Mutating a nanobody against a metallo-beta-lactamase domain protein

The target was a metallo-beta-lactamase domain protein from Amygdalobacter, possibly a single domain of it: MYQLCKLAVSTPLLQVYEQKGKDSSCNSYLIDLSDAAYVIDPAWAPTIWENLADKVRLLFATHGHYDHIKECDNWRSAFPSVKLCVEKDEAEHMQHADTNVSWLFGDEVNFNAPDRLLSPNEVIQLAPEVELKLLHTPGHTPGSACYLLSTKTEGALCLFTGDTLFAGSIGRVDFPGGNAAMMKSTMDYMCSLAAEEHLPQNLPVFPGHGVSTTLELECENNLFLTGILHI

The starting binder was this nanobody, numbered sequentially along the chain: QVQLVESGGGLVQPGRSLRLSCAASGYFFFEFLMAWYRQAPGKQRELVASIAWNGLTYYADSVKGRFTISRDNGKNTVYLQMNSLKPEDTAVYYCNVNVSNYWGQGTQVTVSS

Structure prediction before any mutation:
């Protein structure tokens, strides 16, 4: 039985659903725009989304680790018009089992190449009034990204952080392609982000693992962001 | 989906020691911060200690120097060694992973003469 959770991110035309992580699959998110849908981190088979899967156009990966993209090739096989987007520095990383760390999950998978490479700060129009902005947040992997969902009328709605930022923690930096110095810069950037992007105080953060949080709570209390714990 | 099972609590005299264990299942936890919380009757649940994936630790001031958190990533298990126990350490102890909504039944620690 599938367990979809409607998140408290709402406009009349936009709903966000969460499939909570289990076993070797991360938290995955679907942005439903009525006429189209978009998936953040294709870790679950299309069937988990029921009839919403039929209108998915793009898959966005926050990074290329196995537990985030595990189903990306199955999606594209089942729905040939569906395309996979990743940050440009992640493309090679995802295609090799040792760098995508599939071996940690008891598998050895070289995923097929992504269809679209995204650049830092690239804005993807999901609809005339709905944008998804890539924020390049390296450290966990070279091409790690957060995705900022916005509308013209509401502004910023939420941030999908993958394995860059969790409630109370951050992603580890000792897997292949991980970089502690980059993660430290990314943590500083994350705490400056509200001012730089004019984000609301209570902007929801939807991570790749664990519970949702807000950017303000993490900058105030997260032991790695406050500097109490050093990487 | 996620199960957290705490064990190792009991009734002990002041100055004695206990070792708590928490087994986590239903997910791959090697990326996560793991933590011990406690809740005394009529009080809010409070963070006692946490340990990150790389072994970095944090301790509440009330337990620093007496308690030691450790983890075994191969077993998805976190431990809390509690030395020099005091009556004020009496509480139900809970483990938690990455500040999740998953809380087991906890394990009772009672320090009384």
């Amino acid at each position: 039985m599938y367990q979809l959770c409607k998140l408290a991110v709402s406009t009349p035309l936009l709903q966000v659903y969460e499939q909570k992580g289990k076993d070797s699959s991360c938290n995955s998110y679907l942005i439903d725009l009525s006429d189209a849908a978009y998936v953040i981190d294709p870790a679950w088979a299309p069937t988990i989304w029921e009839n919403l899967a039929d209108k998915v156009r793009l898959l966005f990966a926050t990074h290329g680790h196995y537990d985030h993209i595990k189903e990306c090739d199955n999606w594209r096989s089942a729905f040939p018009s569906v395309k996979l987007c990743v940050e440009k520095d992640e493309a090679e990383h995802m295609q090799h089992a040792d760098t995508n760390v599939s071996w940690l999950f008891g598998d050895e998978v070289n995923f097929n190449a992504p269809d679209r490479l995204l650049s830092p700060n690239e804005v993807i129009q999901l609809a005339p009034e709905v944008e998804l902005k890539l924020l390049h947040t390296p450290g966990h992997t070279p091409g790690s990204a957060c995705y900022l969902l916005s509308t013209k009328t509401e502004g910023a709605l939420c941030l999908f952080t993958g394995d860059t930022l969790f409630a109370g923690s951050i992603g580890r930096v000792d897997f292949p392609g991980g970089n502690a110095a980059m993660m430290k810069s990314t943590m500083d950037y994350m705490c400056s982000l509200a001012a730089e992007e004019h984000l609301p105080q209570n902007l929801p953060v939807f991570p790749g693992h664990g519970v949702s949080t807000t950017l303000e709570l993490e900058c105030e209390n997260n032991l790695f962001l406050t500097g109490i714990l050093h990487i | 989906q996620v199960q957290l099972v705490e064990s190792g609590g009991g009734l002990v005299q002041p100055g004695r020691s206990l070792r708590l264990s928490c087994a986590a299942s239903g997910y791959f936890f090697f990326e996560f911060l793991m933590a011990w919380y406690r809740q005394a009757p009529g009080k809010q649940r409070e963070l006692v200690a946490s340990i990150a994936w790389n072994g970095l630790t944090y301790y509440a001031d009330s337990v620093k120097g007496r308690f030691t958190i450790s983890r075994d990533n191969g077993k998805n298990t976190v431990y809390l060694q509690m030395n020099s126990l005091k009556p004020e350490d009496t509480a139900v102890y809970y483990c938690n992973v990455n500040v999740s909504n998953y809380w087991g039944q906890g394990t009772q620690v009672t320090v009384s003469s």

Nothing was measured in a lab, so every structure and every effect described here is a computed prediction.

We began with F28N/E31D in the binder's CDR1, joined by N54T in CDR2. The starting design had no reliable placement on the target, so the old residues had no known partners. The prediction for this trio was that binding went down. The variant could not be placed reliably either, which left no contacts to explain the drop.

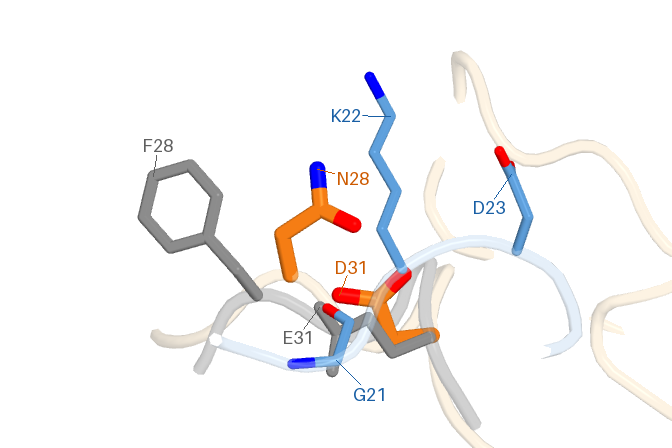
E31D and F28N near target Gly21, Lys22 and Asp23, with the old binder laid onto the new pose, old side chains in gray, new ones in orange and target residues in blue. Here and below, any dashes link polar atoms that lie close in one sampled model; the description keeps to bonds found in a majority of the models.

Y58L replaced a CDR2 tyrosine whose partners were likewise unknown. It left predicted binding about flat against the running best, still the starting design. The pose remained uncertain, so this told us little about the position, and Tyr58 stayed.

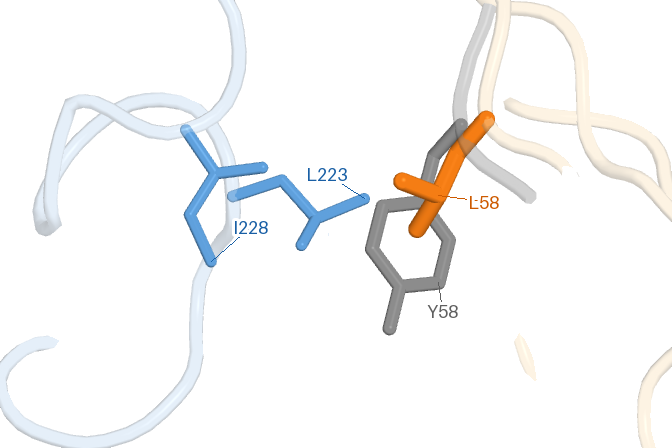
Y58L with target Leu223 and Ile228.

F28R exchanged a CDR1 phenylalanine, also without an established contact, for arginine. Where this mutation was made, predicted affinity climbed. A credible pose appeared, with Arg28 forming a salt bridge to target Asp67 and lying against target Phe105. Arginine offers both a positive tip and a hydrocarbon stem, which probably suited this pairing of an acid and an aromatic ring. The variant became the running best.

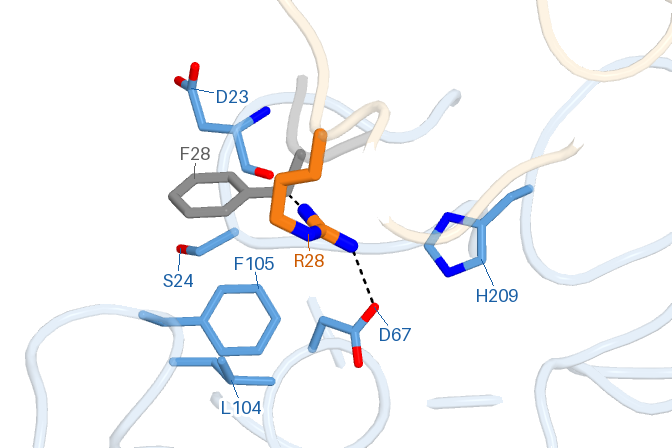
F28R among target Asp23, Ser24, Asp67, Leu104, Phe105 and His209.

Next came L33M/T57D. In the binder's CDR1, Leu33 had rested on target Phe224, while Thr57 in CDR2 had only grazed target Leu229. Binding went down in the prediction, and the pose became uncertain again. A more flexible methionine may have fitted less snugly, or aspartate may have been unwelcome beside a greasy leucine, but the two effects could not be separated.

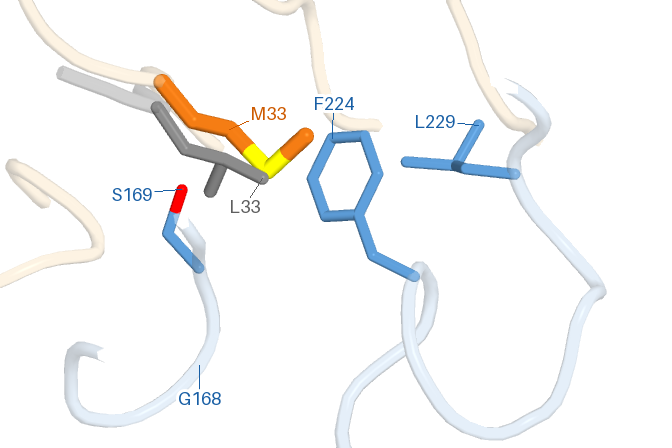
L33M with target Gly168, Ser169, Phe224 and Leu229.

Y102F removed the hydroxyl from a CDR3 tyrosine that had no consistent contact with the target. On this binder, it brought predicted binding far below the running best. The complex no longer had a dependable pose. The hydroxyl evidently mattered, though the contacts at this stage did not show why.

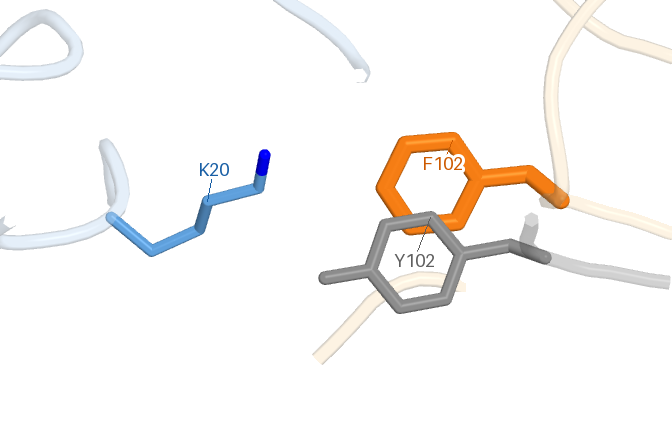
Y102F with target Lys20.

In Y58W/N101K, the outgoing binder residues were Tyr58, which lay against target Leu223 and Ile228, and Asn101 in CDR3, which touched target Val211. With both mutations made, predicted affinity fell steeply, and no trustworthy pose remained. Each replacement was larger than the original, so crowding was plausible at either site, as was a cost for putting charge beside a valine.

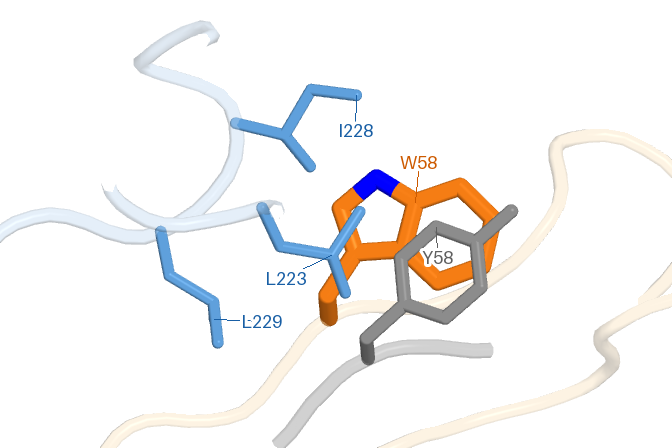
Y58W with target Leu223, Ile228 and Leu229.

L33F/N101Y put aromatic rings in place of binder Leu33, which sat on target Phe224, and binder Asn101, which sat on target Val211. For this pair, predicted binding went sharply down. The nanobody again could not be placed with confidence. Perhaps one site or both lacked room for a ring, and Arg28 remained the only mutation carried forward.

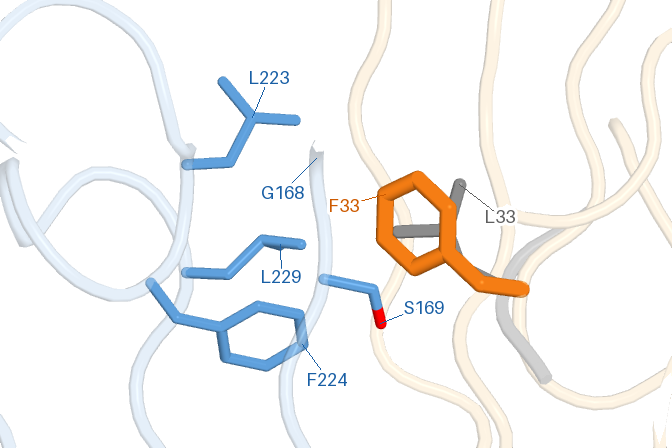
L33F with target Gly168, Ser169, Leu223, Phe224 and Leu229, the variant laid onto the earlier design's pose.

S100W/N101S changed two neighbors in CDR3. Ser100 had merely brushed target Val211, and Asn101 had leaned on it. Together the mutations put predicted binding above the running best. Trp100 lay against target His209 and Gly210, while the smaller Ser101 kept the contact with Val211. Elsewhere, binder Glu31 met target Arg172 and was no longer close to the like charge of target Asp67. Added surface and eased repulsion may both have helped, though neither mutation could be credited alone. We carried both forward.

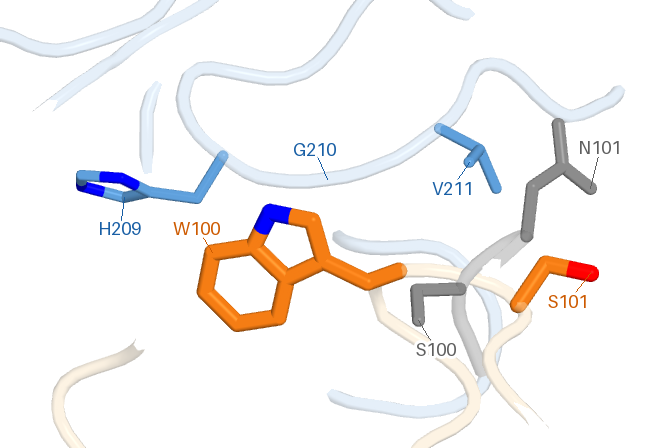
S100W and N101S with target His209, Gly210 and Val211.

Y58L then returned as part of Y58L/V99I. Binder Tyr58 had been against target Leu223 and Ile228. Binder Val99, in CDR3, had touched target Phe166 and His209 and made backbone hydrogen bonds with target Ala167 and Val211. Where this pair was introduced, modelled affinity dropped a long way, and the pose became unreliable. Isoleucine may have been too large for a spot where the backbones came so close. Leu58 could equally have been responsible, since its earlier neutral result came from a binder with no settled pose to lose.

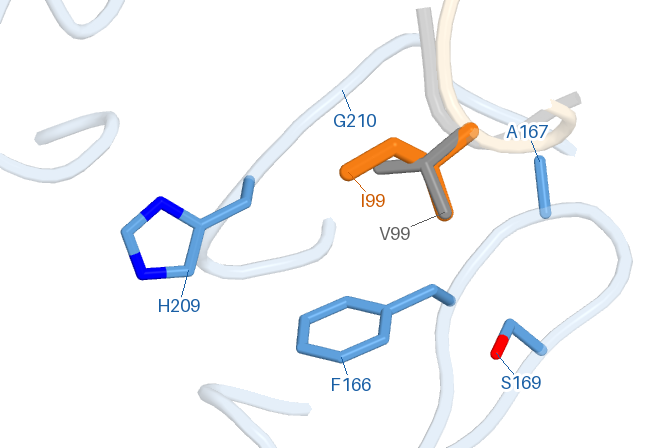
V99I with target Phe166, Ala167, Ser169, His209 and Gly210.

A52T/V99A/W100R combined one CDR2 mutation with two in CDR3. Binder Ala52 had only just reached target Phe224, Val99 had the contacts we just saw, and Trp100 lay on target His209 and Gly210. Predicted binding went up by a large margin, and the pose shifted.

Binder Ala99 now sat against target Gly168. Arg100 took over the backbone hydrogen bond with target Ala167, lay along that residue and Leu217, hydrogen bonded to Thr213 and formed a salt bridge with Glu218. Thr52 had no lasting contact. In CDR1, binder Gly26 gained a backbone hydrogen bond with target Asp23, and binder Tyr27 settled onto target Gly21 and Lys22, while Glu31 left target Arg172. A small residue at 99 plausibly let the long arginine reach its polar partners. All three mutations entered the running best.

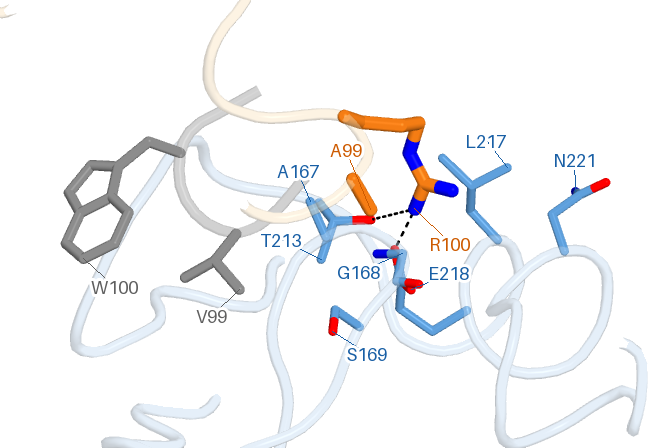
W100R and V99A with target Ala167, Gly168, Ser169, Thr213, Leu217, Glu218 and Asn221, the old binder laid onto the new pose.

R28L/E31Q removed two charges from CDR1. By now binder Arg28 touched only target Phe105, without its earlier salt bridge, and binder Glu31 sat near the negative charges of target Asp67 and Asp163. The pair raised predicted binding over the running best. Leu28 kept the contact with Phe105, and Gln31 lightly brushed target Asp67, Phe105, Asp163, Arg172 and His209. The likely reading was that glutamine relieved repulsion while leucine supplied the nonpolar contact that remained at 28, although they were not tested apart. Both were kept.

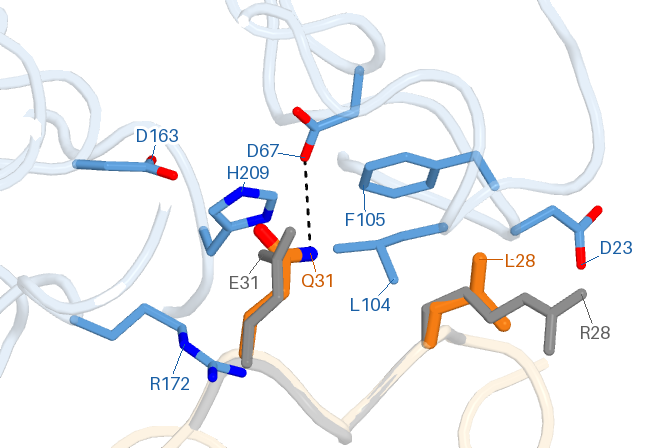
E31Q and R28L with target Asp23, Asp67, Leu104, Phe105, Asp163, Arg172 and His209.

A99V restored the original valine where binder Ala99 had been resting on target Gly168. With this single reversal, predicted affinity slipped. Val99 reached target Ser169 and Leu223 as well as Gly168, but binder Leu33 lost target Leu229, binder Tyr58 lost target Ile228, and binder Arg100 lost its hydrogen bond to target Thr213. The branched side chain seemed to act as a wedge, gaining local contact at its neighbors' expense. Alanine stayed.

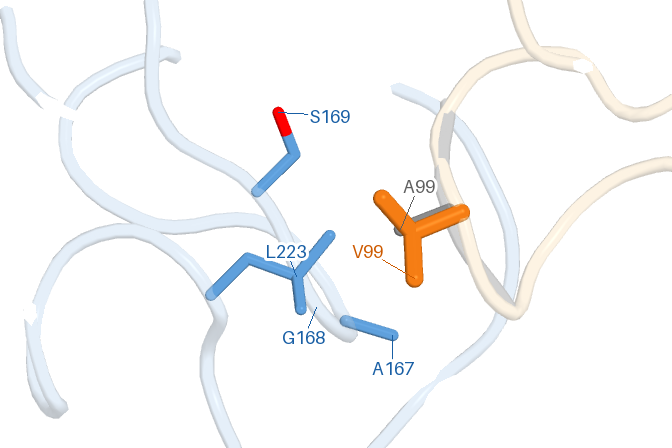
A99V with target Ala167, Gly168, Ser169 and Leu223.

F32L/A99S altered binder Phe32, which lay on target Phe166 and His209 from CDR1, and binder Ala99, against target Gly168. Here the prediction was that binding went down. Both new residues kept those partners. Binder Gln31 even gained contact with target Phe175 and a hydrogen bond to His209, and binder Trp53 reached target Ile170. However, binder Leu33 and Tyr58 again let go of target Leu229 and Ile228, respectively. Seeing the same losses with valine and serine suggested that position 99 was involved, but the missing ring at 32 could also have contributed.

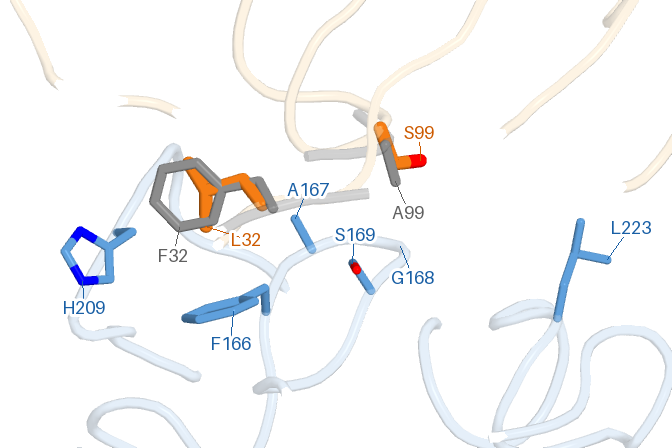
A99S and F32L with target Phe166, Ala167, Gly168, Ser169, His209 and Leu223.

Y27K/Y58I replaced two binder tyrosines. Tyr27 had covered target Gly21, Lys22, Asp23 and His209, hydrogen bonding to the histidine, while Tyr58 had spanned target Ile228 and Leu229. This variant's predicted binding was down against the running best. Lys27 made a backbone hydrogen bond with target Asp23 and another bond to the backbone of target Phe105, and Ile58 retained only Leu229. Binder Leu28 picked up target Asp67 and His209, but binder Gly26 lost its bond to Asp23, and binder Leu33 came off target Phe224. The new contacts apparently did not make up for the lost aromatic packing.

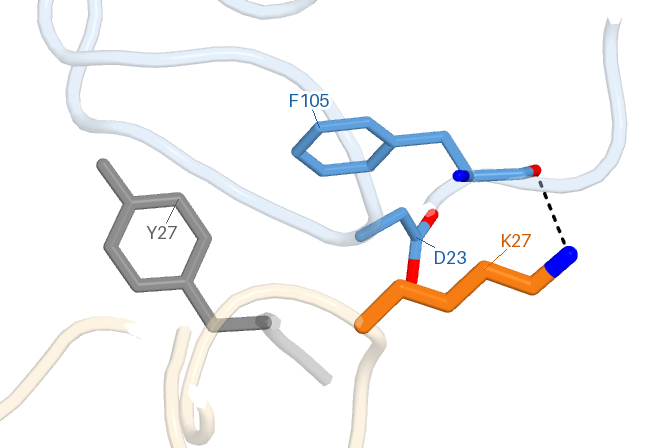
Y27K with target Asp23 and Phe105, the old binder laid onto the new pose.

In F32G/S101Y, the binder gave up Phe32, against target Phe166 and His209, and Ser101, which touched target Gly210 and Val211 and hydrogen bonded to the Val211 backbone. Where these mutations were made, predicted affinity plunged, and no convincing pose survived. Glycine probably left a hollow, while tyrosine may have overfilled the serine's place. Either could have been enough.

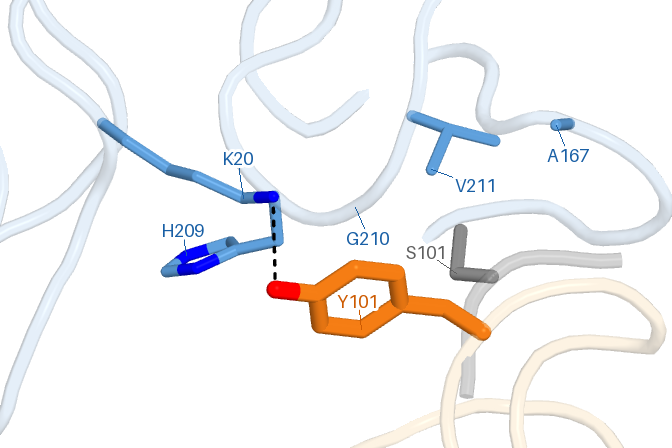
S101Y with target Lys20, Ala167, His209, Gly210 and Val211.

Y27F took only the hydroxyl from binder Tyr27, which lay across target Gly21 to Asp23 and hydrogen bonded to target His209. Predicted binding went down heavily. Phe27 held no stable contact, and binder Ser101 lost its packing against target Val211. The hydroxyl likely fixed the ring in place. The lysine variant had also lacked that bond and suffered less, perhaps because lysine found other polar partners.

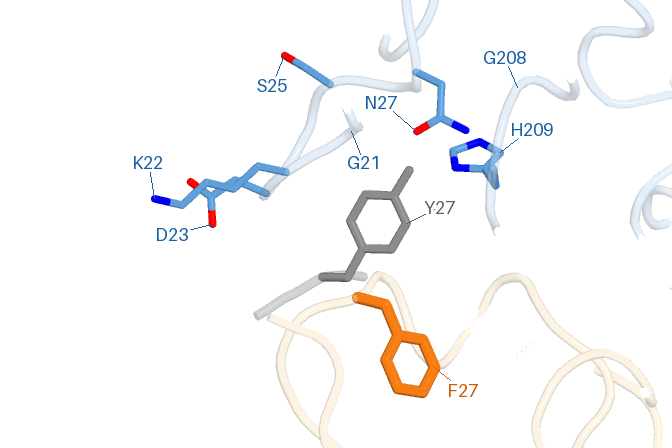
Y27F with target Gly21, Lys22, Asp23, Ser25, Asn27, Gly208 and His209.

G26M/S101G/Y102V touched three binder residues that bonded to the target's backbone. Gly26 paired with Asp23, Ser101 with Val211 while touching it and Gly210, and Tyr102 now lay on Gly210 and bonded to it. This combination left predicted binding far beneath the running best, with no reliable pose. Losing the CDR3 hydroxyls or adding bulk at 26 could have explained it, and the individual costs stayed unknown.

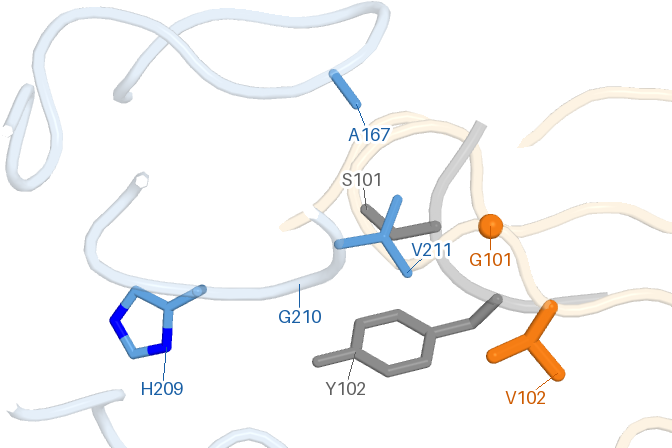
S101G and Y102V with target Ala167, His209, Gly210 and Val211.

The best design overall was therefore the one reached with R28L/E31Q. It differed from the start by F28L/E31Q/A52T/V99A/S100R/N101S, had a confidently modelled interface, and was predicted to bind far better.

Its sequence was: QVQLVESGGGLVQPGRSLRLSCAASGYLFFQFLMAWYRQAPGKQRELVASITWNGLTYYADSVKGRFTISRDNGKNTVYLQMNSLKPEDTAVYYCNVNARSYWGQGTQVTVSS

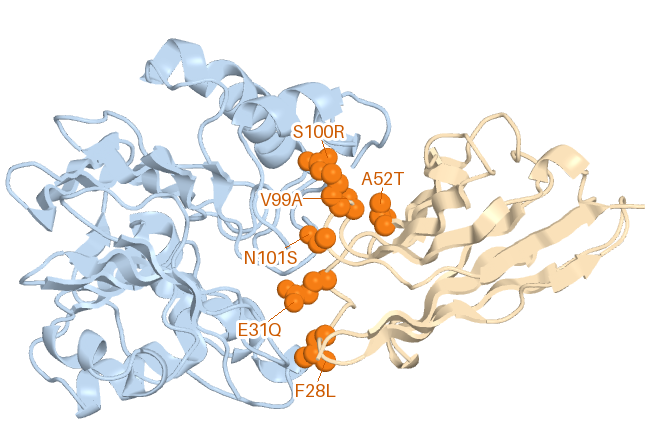
The final complex, with the target in pale blue, the binder in pale orange and side chains that differ from the start as orange spheres.

So what did this target want from a binder? In CDR3, the predictions favored a small alanine at 99 against target Gly168, followed by a long, positive arginine at 100 reaching target Thr213 and Glu218. They favored serine at 101 and tyrosine at 102, both bonding to the target backbone around Gly210 and Val211. In CDR1, they favored Gly26 pairing with target Asp23, a tyrosine at 27 bonding to target His209, and a neutral residue at 31 near the target's aspartates.

Nonpolar contacts carried much of the rest. Binder Leu28 and Phe30 met target Phe105, binder Phe32 and the polar Asn98 met target Phe166, and binder Leu33, Trp53 and Tyr58 covered the stretch of target holding Phe224, Ile228 and Leu229. Phe30, Trp53 and Asn98 were never varied, so their roles rested on the modelled contacts alone.

The clearest things to avoid, according to the predictions, were removing the hydroxyl from binder Tyr27 or Tyr102 and restoring valine at 99. With less certainty, because those mutations came in combinations, they also argued against bulky residues at 101, shrinking Phe32, replacing Leu33 or Tyr58, and keeping a negative charge at 31.